Mutating a minibinder against UPF0102 protein NLF92_03020

The target is UPF0102 protein NLF92_03020 from Alteromonadaceae, possibly one domain of it.

Target sequence: MAQNNAQFAYARGLLVEQKVARYLQSKGLILVTQNFSAKCGEIDLVMRDKATWVFVEVKYRKKGSHGTALEQFTAQKRRKLTAAIYVFMAKYNLNPNHVEHRIDLVAIDGNKARWLTSI

Starting binder sequence: MPTLEEDLEALRRALKRNLGVDLSPEQVRRIYARFNPEYVKSGGAYPSALTPERLVELLAREMAQ

Co-folded model of the target and the binder:
């Protein structure tokens, strides 16, 4: 059991992301893919809101941590996410200048969820 | 003795029942492999270190934190 933290962190991340995906689906969004990974960064969830592509960052704040989820979404994380979005769009033949898209943040703080659109 | 595939399905059902998540078979397999690497890698030839029920119990406790 030498990697208990890594095992639980992986599983927790996937479970939280699935709960967020179901929450967003209940709001009318359609899930396209989960955990898209590129060399430059990762996208937690790729969703559709009608014609708009929605790239979702999921943040889980464990009890006792400090700072808001938005404060933890640093400029560096945004750059990595943006780079991964462009890789995704190129791979699926989407022109970012012609296709509506946005970045959303969903923060889970204990048992509360906060959905921040167009961050 | 449950097969690996029976364990994976048991894990999938237990995750849905106890944690409210409905994961794909591939996602369930990747989780189980993280906790039972030799069992999953061998296709069930070696004994599992952690049953589906025990793993869900541990995950439920982790998620409650």
């Amino acid at each position: 059991m030498a990697q208990n933290n890594a095992q639980f962190a992986y599983a927790r991340g996937l479970l939280v992301e699935q709960k967020v995906a179901r929450y967003l689906q209940s709001k009318g969004l359609i899930l396209v893919t989960q955990n898209f990974s590129a060399k430059c960064g990762e996208i937690d969830l790729v969703m559709r809101d009608k014609a708009t592509w929605v790239f979702v960052e999921v943040k889980y704040r464990k009890k006792g941590s400090h700072g808001t989820a938005l404060e933890q979404f640093t400029a560096q994380k945004r750059r990595k996410l943006t780079a991964a979005i462009y890789v995704f769009m190129a791979k699926y033949n989407l022109n970012p200048n012609h296709v509506e898209h946005r970045i959303d943040l969903v923060a889970i703080d204990g048992n509360k969820a906060r959905w921040l659109t167009s961050i | 003795m449950p097969t690996l595939e029976e364990d994976l399905e048991a894990l999938r059902r237990a995750l849905k029942r106890n944690l409210g998540v409905d994961l794909s078979p591939e996602q369930v397999r990747r989780i189980y492999a993280r906790f039972n690497p030799e069992y999953v890698k061998s296709g069930g030839a070696y004994p599992s270190a952690l049953t589906p029920e025990r793993l869900v119990e541990l995950l439920a406790r982790e998620m409650a934190q």

All structures and binding outcomes here are computed predictions, not assay measurements.

Trial 1. Is a binder with Leu19 to Ile, Asp22 to Lys, Leu23 to Phe and Arg30 to Tyr worth pursuing? Result: No, it is predicted to bind far worse than the baseline, for now the starting design. In the baseline, binder Leu19 and Asp22 make backbone hydrogen bonds to target Lys19 and Gln18, while binder Leu23 rests against target Gln18 and binder Arg30 against target Tyr10. The variant has no reliable placement, so its contacts are unknown.

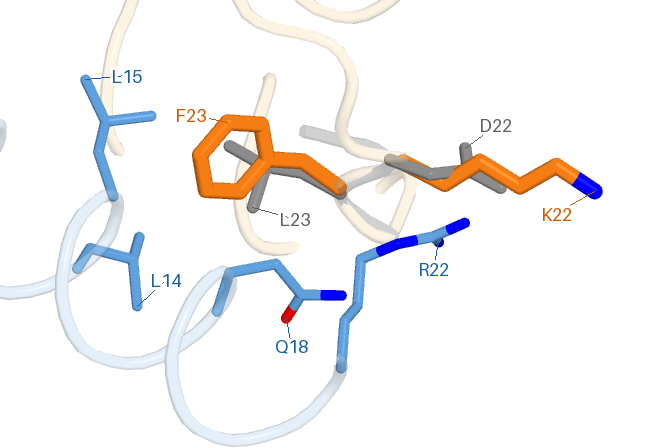
Leu23 to Phe and Asp22 to Lys, overlaid on the baseline pose near target Leu15, Gln18 and Arg22, with old side chains gray, new ones orange and target residues blue. Each close-up shows one of several predicted models, with close polar atoms joined by dashes; some don't hold up in repeat predictions, and the text doesn't count them.

Trial 2. Do Glu62 to Asp and Met63 to Trp reduce the binder's affinity? Result: No, predicted affinity is about steady, and the baseline stays. In the binder's fourth helix, the shorter Asp62 still meets target Phe8 and forms a salt bridge with target Arg12, but loses the bridge to target Lys62. The broader Trp63 extends methionine's contact with target Arg12 and Leu15 to Val16 and Lys19. Binder Gln27 leaves target Leu14, so gains and losses may cancel.

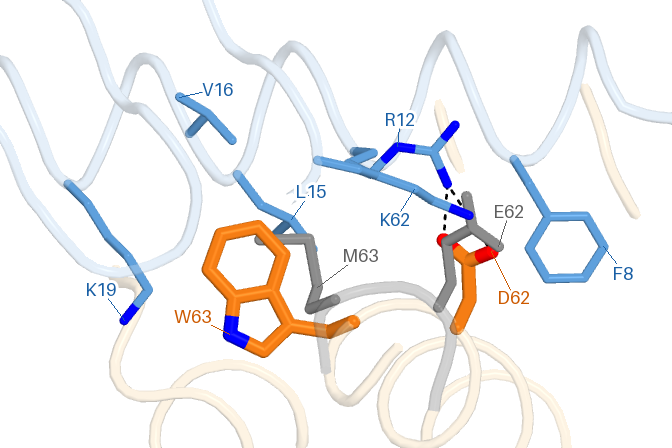
Met63 to Trp and Glu62 to Asp beside target Phe8, Arg12, Leu15, Val16, Lys19 and Lys62.

Trial 3. Is complex formation favoured or disfavoured by Leu15 to His, Arg30 to Glu, Ile31 to Lys and Leu59 to Phe? Result: Strongly disfavoured in the prediction. The binder's Leu15 only grazes the target's Leu15, but binder Ile31 and Leu59 lie against target Leu14 and Phe8. A charged lysine facing leucine is a plausible liability, though no trustworthy pose emerges to show it.

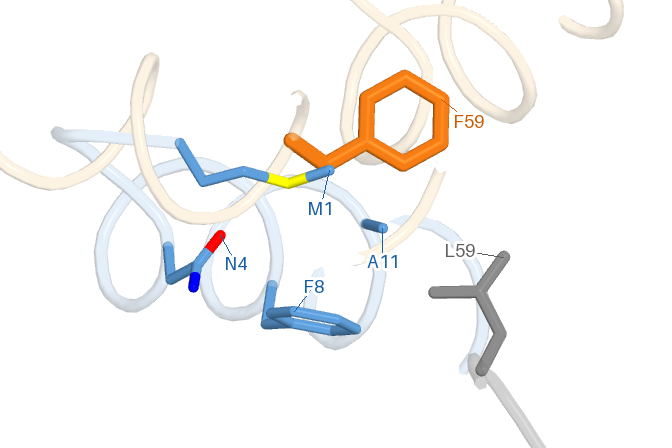
Leu59 to Phe, overlaid on the baseline pose near target Phe8 and Ala11.

Trial 4. Is the variant with Arg30 to Tyr and Glu62 to Thr worth pursuing? Result: No, its predicted binding is far worse, and its placement is uncertain. Neutral threonine cannot form the salt bridges that binder Glu62 makes with target Arg12 and Lys62. That may matter, but Tyr30 also appears in the setback of trial 1, so either mutation could be responsible.

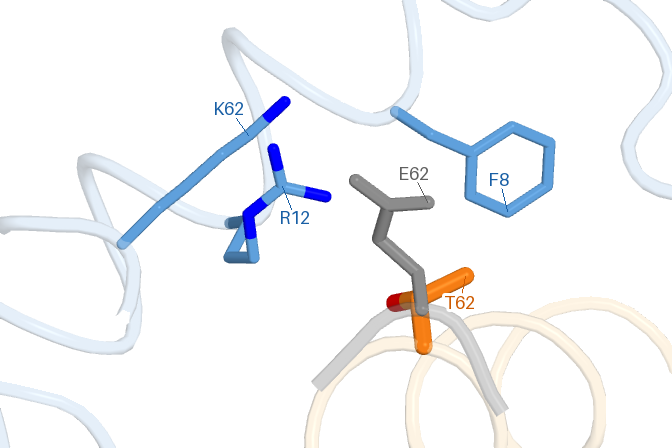
Glu62 to Thr beside target Phe8, Arg12 and Lys62.

Trial 5. Do Leu23 to Tyr and Arg34 to Tyr reduce affinity? Result: Yes, predicted affinity falls sharply. Binder Leu23 sits in a loop against target Gln18. Binder Arg34, in the second helix, lies along target Tyr10 and has a backbone hydrogen bond with target Gln7. Rigid rings may fit these sites poorly, although the complex is too uncertain to tell.

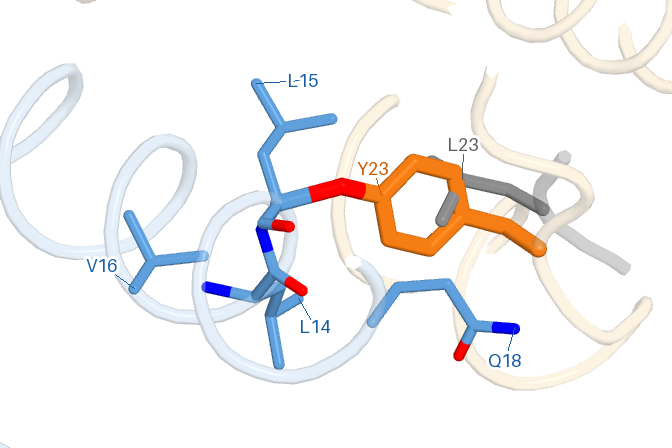
Leu23 to Tyr near target Leu14, Leu15 and Gln18.

Trial 6. Is complex formation favoured or disfavoured by Leu19 to Phe, Val21 to Ile, Arg30 to Glu and Phe35 to Gln? Result: Heavily disfavoured, by the computation, with no dependable pose. In the baseline, binder Val21 nestles among target Leu15, Gln18 and Lys19, and binder Phe35 covers target Gln7 and Phe8. Glutamine would remove an aromatic partner for Phe8, one possible cause among these mutations.

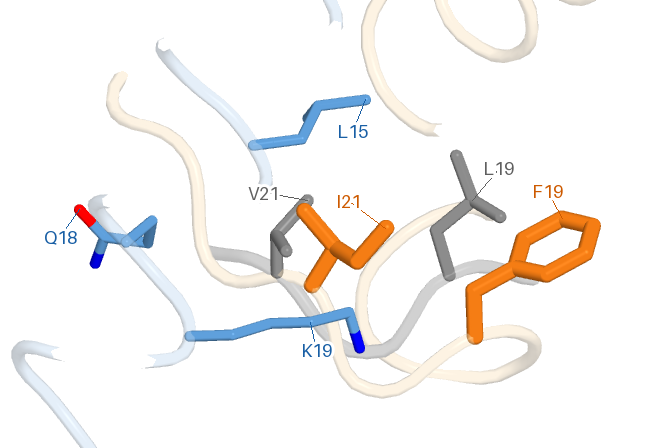
Leu19 to Phe and Val21 to Ile, overlaid on the baseline pose near target Leu15, Gln18 and Lys19.

Trial 7. Is the variant with Leu23 to Ser, Ile31 to Ser, Arg34 to Glu and Glu62 to His worth pursuing? Result: No, it is expected to bind far worse. Small, polar serines replace the side chains that cover target Gln18 and Leu14, and histidine removes the negative charge facing target Arg12. These losses could add up, but the variant cannot be placed reliably enough to check.

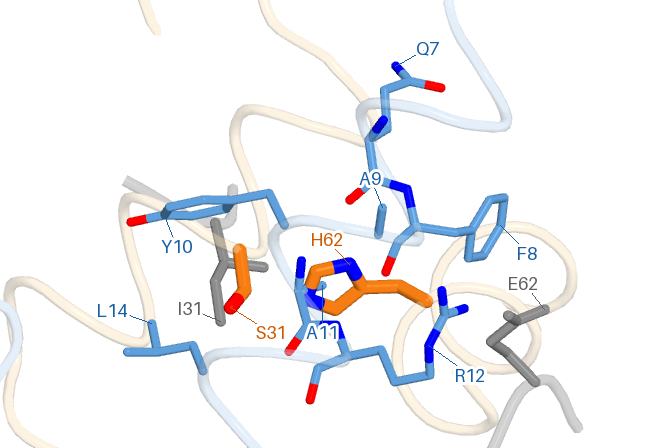
Glu62 to His and Ile31 to Ser, overlaid on the baseline pose near target Phe8, Arg12 and Leu14.

Trial 8. Do Leu15 to Phe, Asp22 to Trp, Leu59 to Gln and Met63 to Phe reduce affinity? Result: Yes, modelled affinity decreases, though less steeply than in trial 7. Again the pose is unresolved. Glutamine puts a polar amide where binder Leu59 meets target Phe8, which may be costly. A ring at binder position 63 is a less obvious suspect, since trial 2 tolerates tryptophan there.

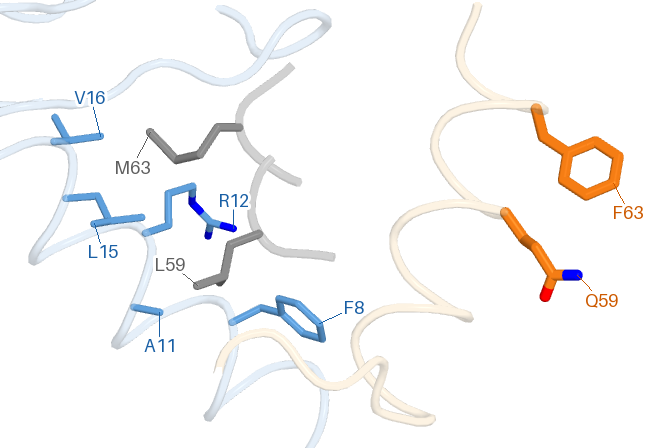
Leu59 to Gln and Met63 to Phe, overlaid on the baseline pose near target Phe8, Arg12 and Leu15.

Trial 9. Is complex formation favoured or disfavoured by Glu9 to Arg, Val21 to Phe, Glu62 to Asp and Met63 to Trp? Result: Favoured in the prediction, and all four mutations enter the baseline. Binder Phe21 lies on target Leu15 and Gln18, without valine's contact to Lys19. Binder Asp62 keeps the bridge to target Arg12, and Trp63 covers target Leu15 and Val16. Binder Gln27 gains a hydrogen bond to target Asn35, while the backbone bonds of binder Leu19 and Arg34 disappear.

Since Asp62 and Trp63 together change little in trial 2, the gain probably needs Phe21, Arg9 or both. Position 9 makes no lasting target contact before or after, so the larger nonpolar surface of Phe21 is the simpler explanation, though untested alone.

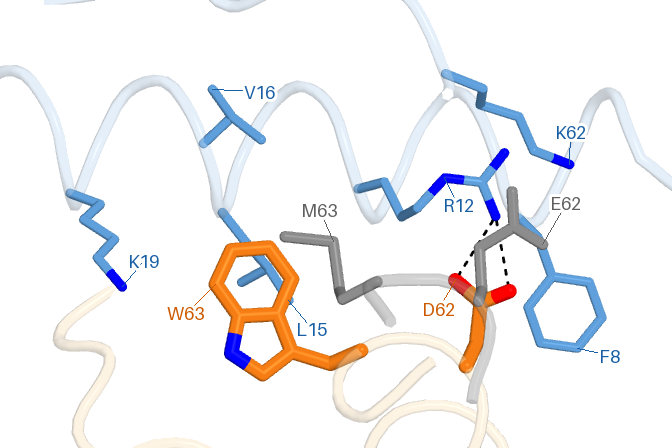
Glu62 to Asp and Met63 to Trp beside target Phe8, Arg12, Leu15 and Val16.

Trial 10. Is the variant with Asp22 to Val, Ile31 to Thr, Arg34 to Lys and Leu59 to Met worth pursuing? Result: No, it is predicted to bind far worse than the new baseline, and has no credible pose. Binder Ile31 now spans target Tyr10, Ala11 and Leu14, a largely nonpolar patch that the smaller, more polar threonine may cover poorly. Even the mild-looking swaps facing target Tyr10 and Phe8, to Lys34 and Met59, could contribute.

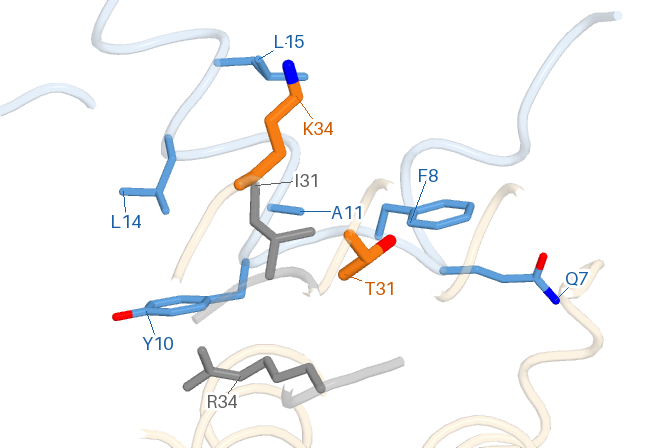
Ile31 to Thr and Arg34 to Lys near target Tyr10, Ala11 and Leu14.

Trial 11. Do Leu58 to Lys, Leu59 to Ile, Asp62 to Leu and Trp63 to Leu reduce affinity? Result: Yes, computed affinity drops greatly. These mutations rewrite the contact face of the binder's fourth helix. They put a charge by target Phe8, remove the acid paired with target Arg12, and shrink the cover over target Leu15 and Val16. With the binding geometry uncertain, their effects cannot be separated.

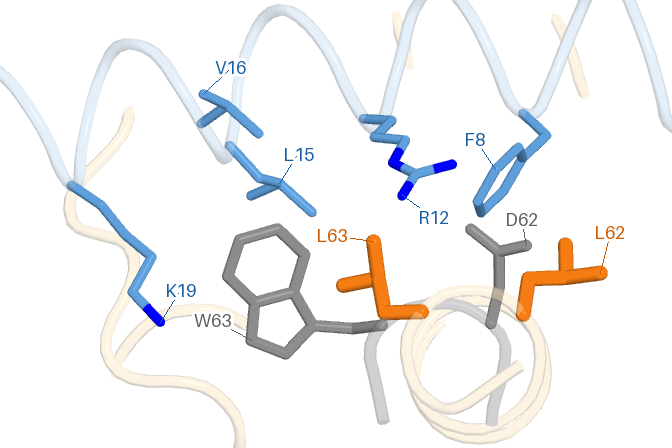
Asp62 to Leu and Trp63 to Leu beside target Phe8, Arg12, Leu15 and Val16.

Trial 12. Is complex formation favoured or disfavoured by Gly20 to Pro, Arg34 to Tyr, Phe35 to Ile and Leu58 to Ala? Result: Strongly disfavoured in the model, which finds no convincing placement. Binder Gly20 makes a backbone hydrogen bond with target Arg22, and rigid proline could distort that loop. Ile35 and Ala58 also offer target Phe8 less surface than the residues they replace.

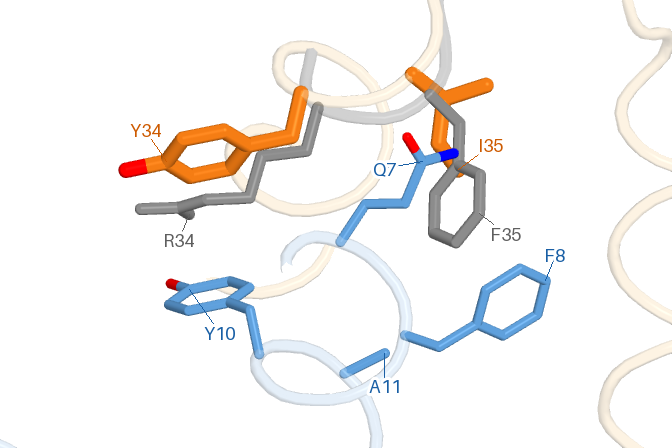
Arg34 to Tyr and Phe35 to Ile, overlaid on the baseline pose near target Gln7, Phe8 and Tyr10.

Trial 13. Is the variant with Leu23 to Ile and Arg34 to Ile worth pursuing? Result: Yes, it is predicted to bind far better, and it becomes the baseline with both mutations. Where binder Arg34 touches only target Tyr10, Ile34 fits against Gln7, Tyr10 and Ala11 and restores the backbone hydrogen bond to Gln7. A compact, branched hydrocarbon seems to suit the space beside that small alanine. Binder Ile23 adds target Gln18 to its contact with target Leu15.

Nearby, binder Asp22 and Ser24 gain backbone hydrogen bonds to target Arg22 and Gln18, and binder Leu19 reaches target Leu15. Binder Arg30 and Ile31 give up target Tyr10 and Ala11, respectively. The loop appears better seated, but the credit belongs to the pair.

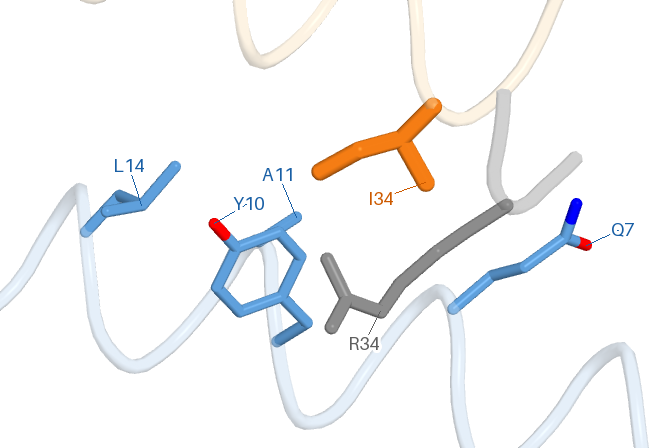
Arg34 to Ile beside target Gln7, Tyr10, Ala11 and Leu14.

Trial 14. Do Leu19 to Phe, Ile23 to Leu, Phe35 to Asn and Trp63 to Met reduce affinity? Result: Yes, predicted affinity is far lower. Binder Asn35 hydrogen-bonds to target Gln7 but loses phenylalanine's packing on Gln7, Phe8 and Ala11. Binder Met63 misses target Val16 and Lys19. Binder Phe19 keeps target Leu15, but Phe21 and Leu23 lose it, and the backbone bonds of binder Asp22 and Ser24 vanish. The added polar contact seems a poor trade for so much nonpolar cover.

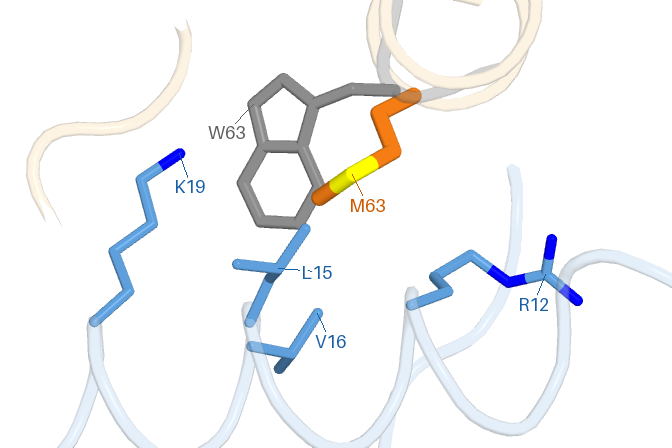
Trp63 to Met beside target Arg12, Leu15, Val16 and Lys19.

Trial 15. Is complex formation favoured or disfavoured by Phe21 to Val, Ile23 to Leu, Asp62 to Glu and Trp63 to Met? Result: Strongly disfavoured, as modelled. These mutations restore starting residues, and Val21, Glu62 and Met63 keep the baseline's target partners, so their contacts explain little. Binder Leu23 again loses target Leu15, and the Asp22 and Ser24 backbone bonds again disappear, though binder Leu19 and Gly20 gain others. The repetition suggests that Ile23 helps seat the loop, but both trials also remove Trp63.

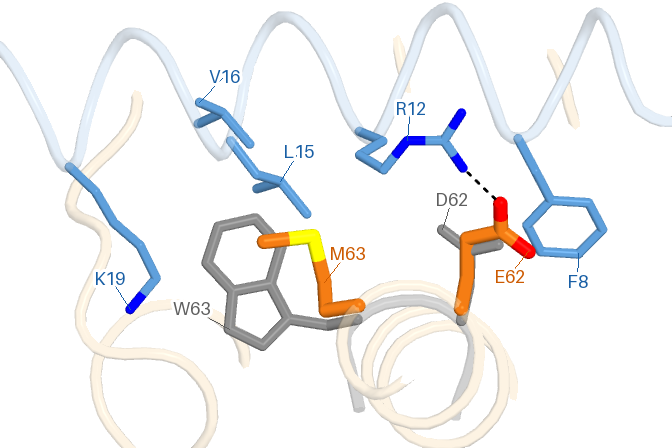
Trp63 to Met and Asp62 to Glu beside target Phe8, Arg12, Leu15, Val16 and Lys19.

Trial 16. Is the variant with Phe21 to Tyr and Asp62 to Arg worth pursuing? Result: No, its expected binding is far worse. Binder Tyr21 hydrogen-bonds to the backbone of target Leu15 instead of packing against that residue, and reaches target Arg22. Binder Arg62 hydrogen-bonds to target Asn5 but loses the salt bridge to target Arg12, whose charge it now shares. Lost packing, charge repulsion or both may outweigh the new bonds.

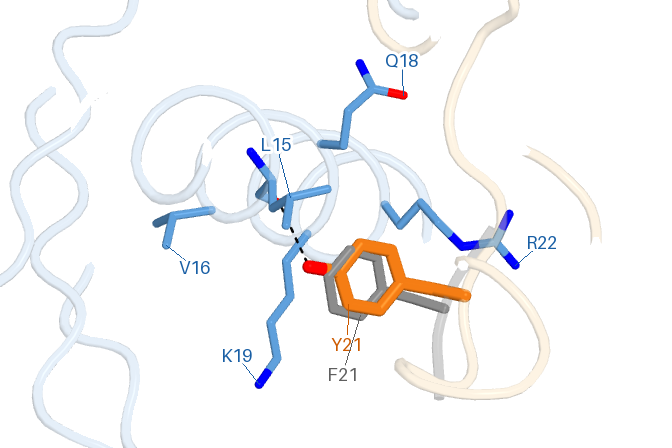
Phe21 to Tyr beside target Leu15, Gln18, Lys19 and Arg22.

Trial 17. Do Phe21 to Gln, Gln27 to Ile, Ile34 to Tyr and Phe35 to Tyr reduce affinity? Result: Yes, computed affinity falls a long way. Binder Gln21 retains only target Lys19, Ile27 keeps target Gln18 but loses target Gln34, and Tyr34 retains only target Tyr10. Binder Tyr35 still meets target Phe8 and Ala11 and adds hydrogen bonds to the backbone of target Gln7 and Ala11. Once more, new hydrogen bonds apparently fail to repay lost packing.

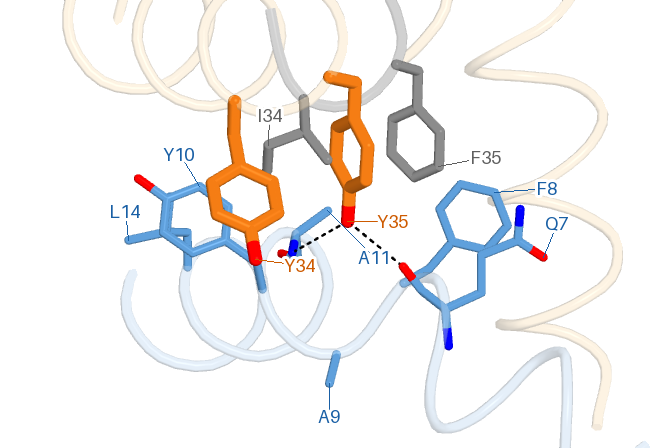
Phe35 to Tyr and Ile34 to Tyr near target Gln7, Phe8, Tyr10 and Ala11.

The best design is that of trial 13, carrying Glu9 to Arg, Val21 to Phe, Leu23 to Ile, Arg34 to Ile, Glu62 to Asp and Met63 to Trp. It is predicted to bind far better than the start, with a confidently modelled interface.

Final binder sequence: MPTLEEDLRALRRALKRNLGFDISPEQVRRIYAIFNPEYVKSGGAYPSALTPERLVELLARDWAQ

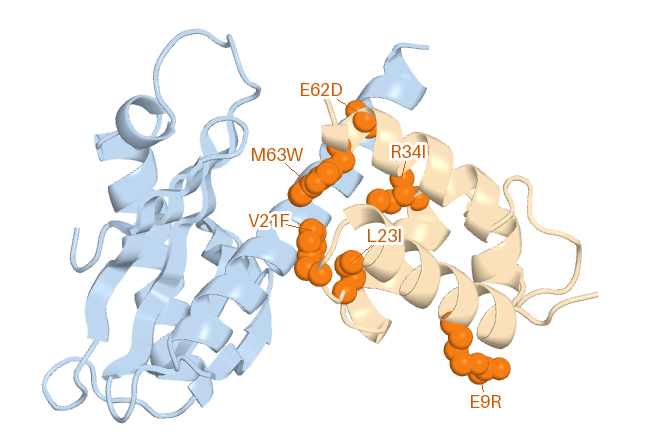
The whole final complex, with the target pale blue, the binder pale orange and side chains that differ from the start as orange spheres.

The predictions favour close nonpolar cover along the target's helix from Gln7 to Lys19. Target Phe8 takes binder Phe35, Leu58 and Leu59, while compact Ile34 fits by target Gln7, Tyr10 and Ala11. Target Leu15 gathers binder Leu19, Phe21, Ile23, Ile31 and Trp63, with Ile31 also covering target Leu14 and Trp63 reaching target Val16 and Lys19. Polar contacts complete the site: an acid at binder position 62 for target Arg12, backbone bonds from the binder loop to target Gln18 and Arg22, and a hydrogen bond from binder Arg30 to target Asn35.

The predictions argue against polar replacements at binder positions 21, 31, 35, 58 and 59, aromatic rings at 23 and 34, and removing or reversing the charge at 62. Because every trial combines mutations, these preferences are inferences from groups of changes.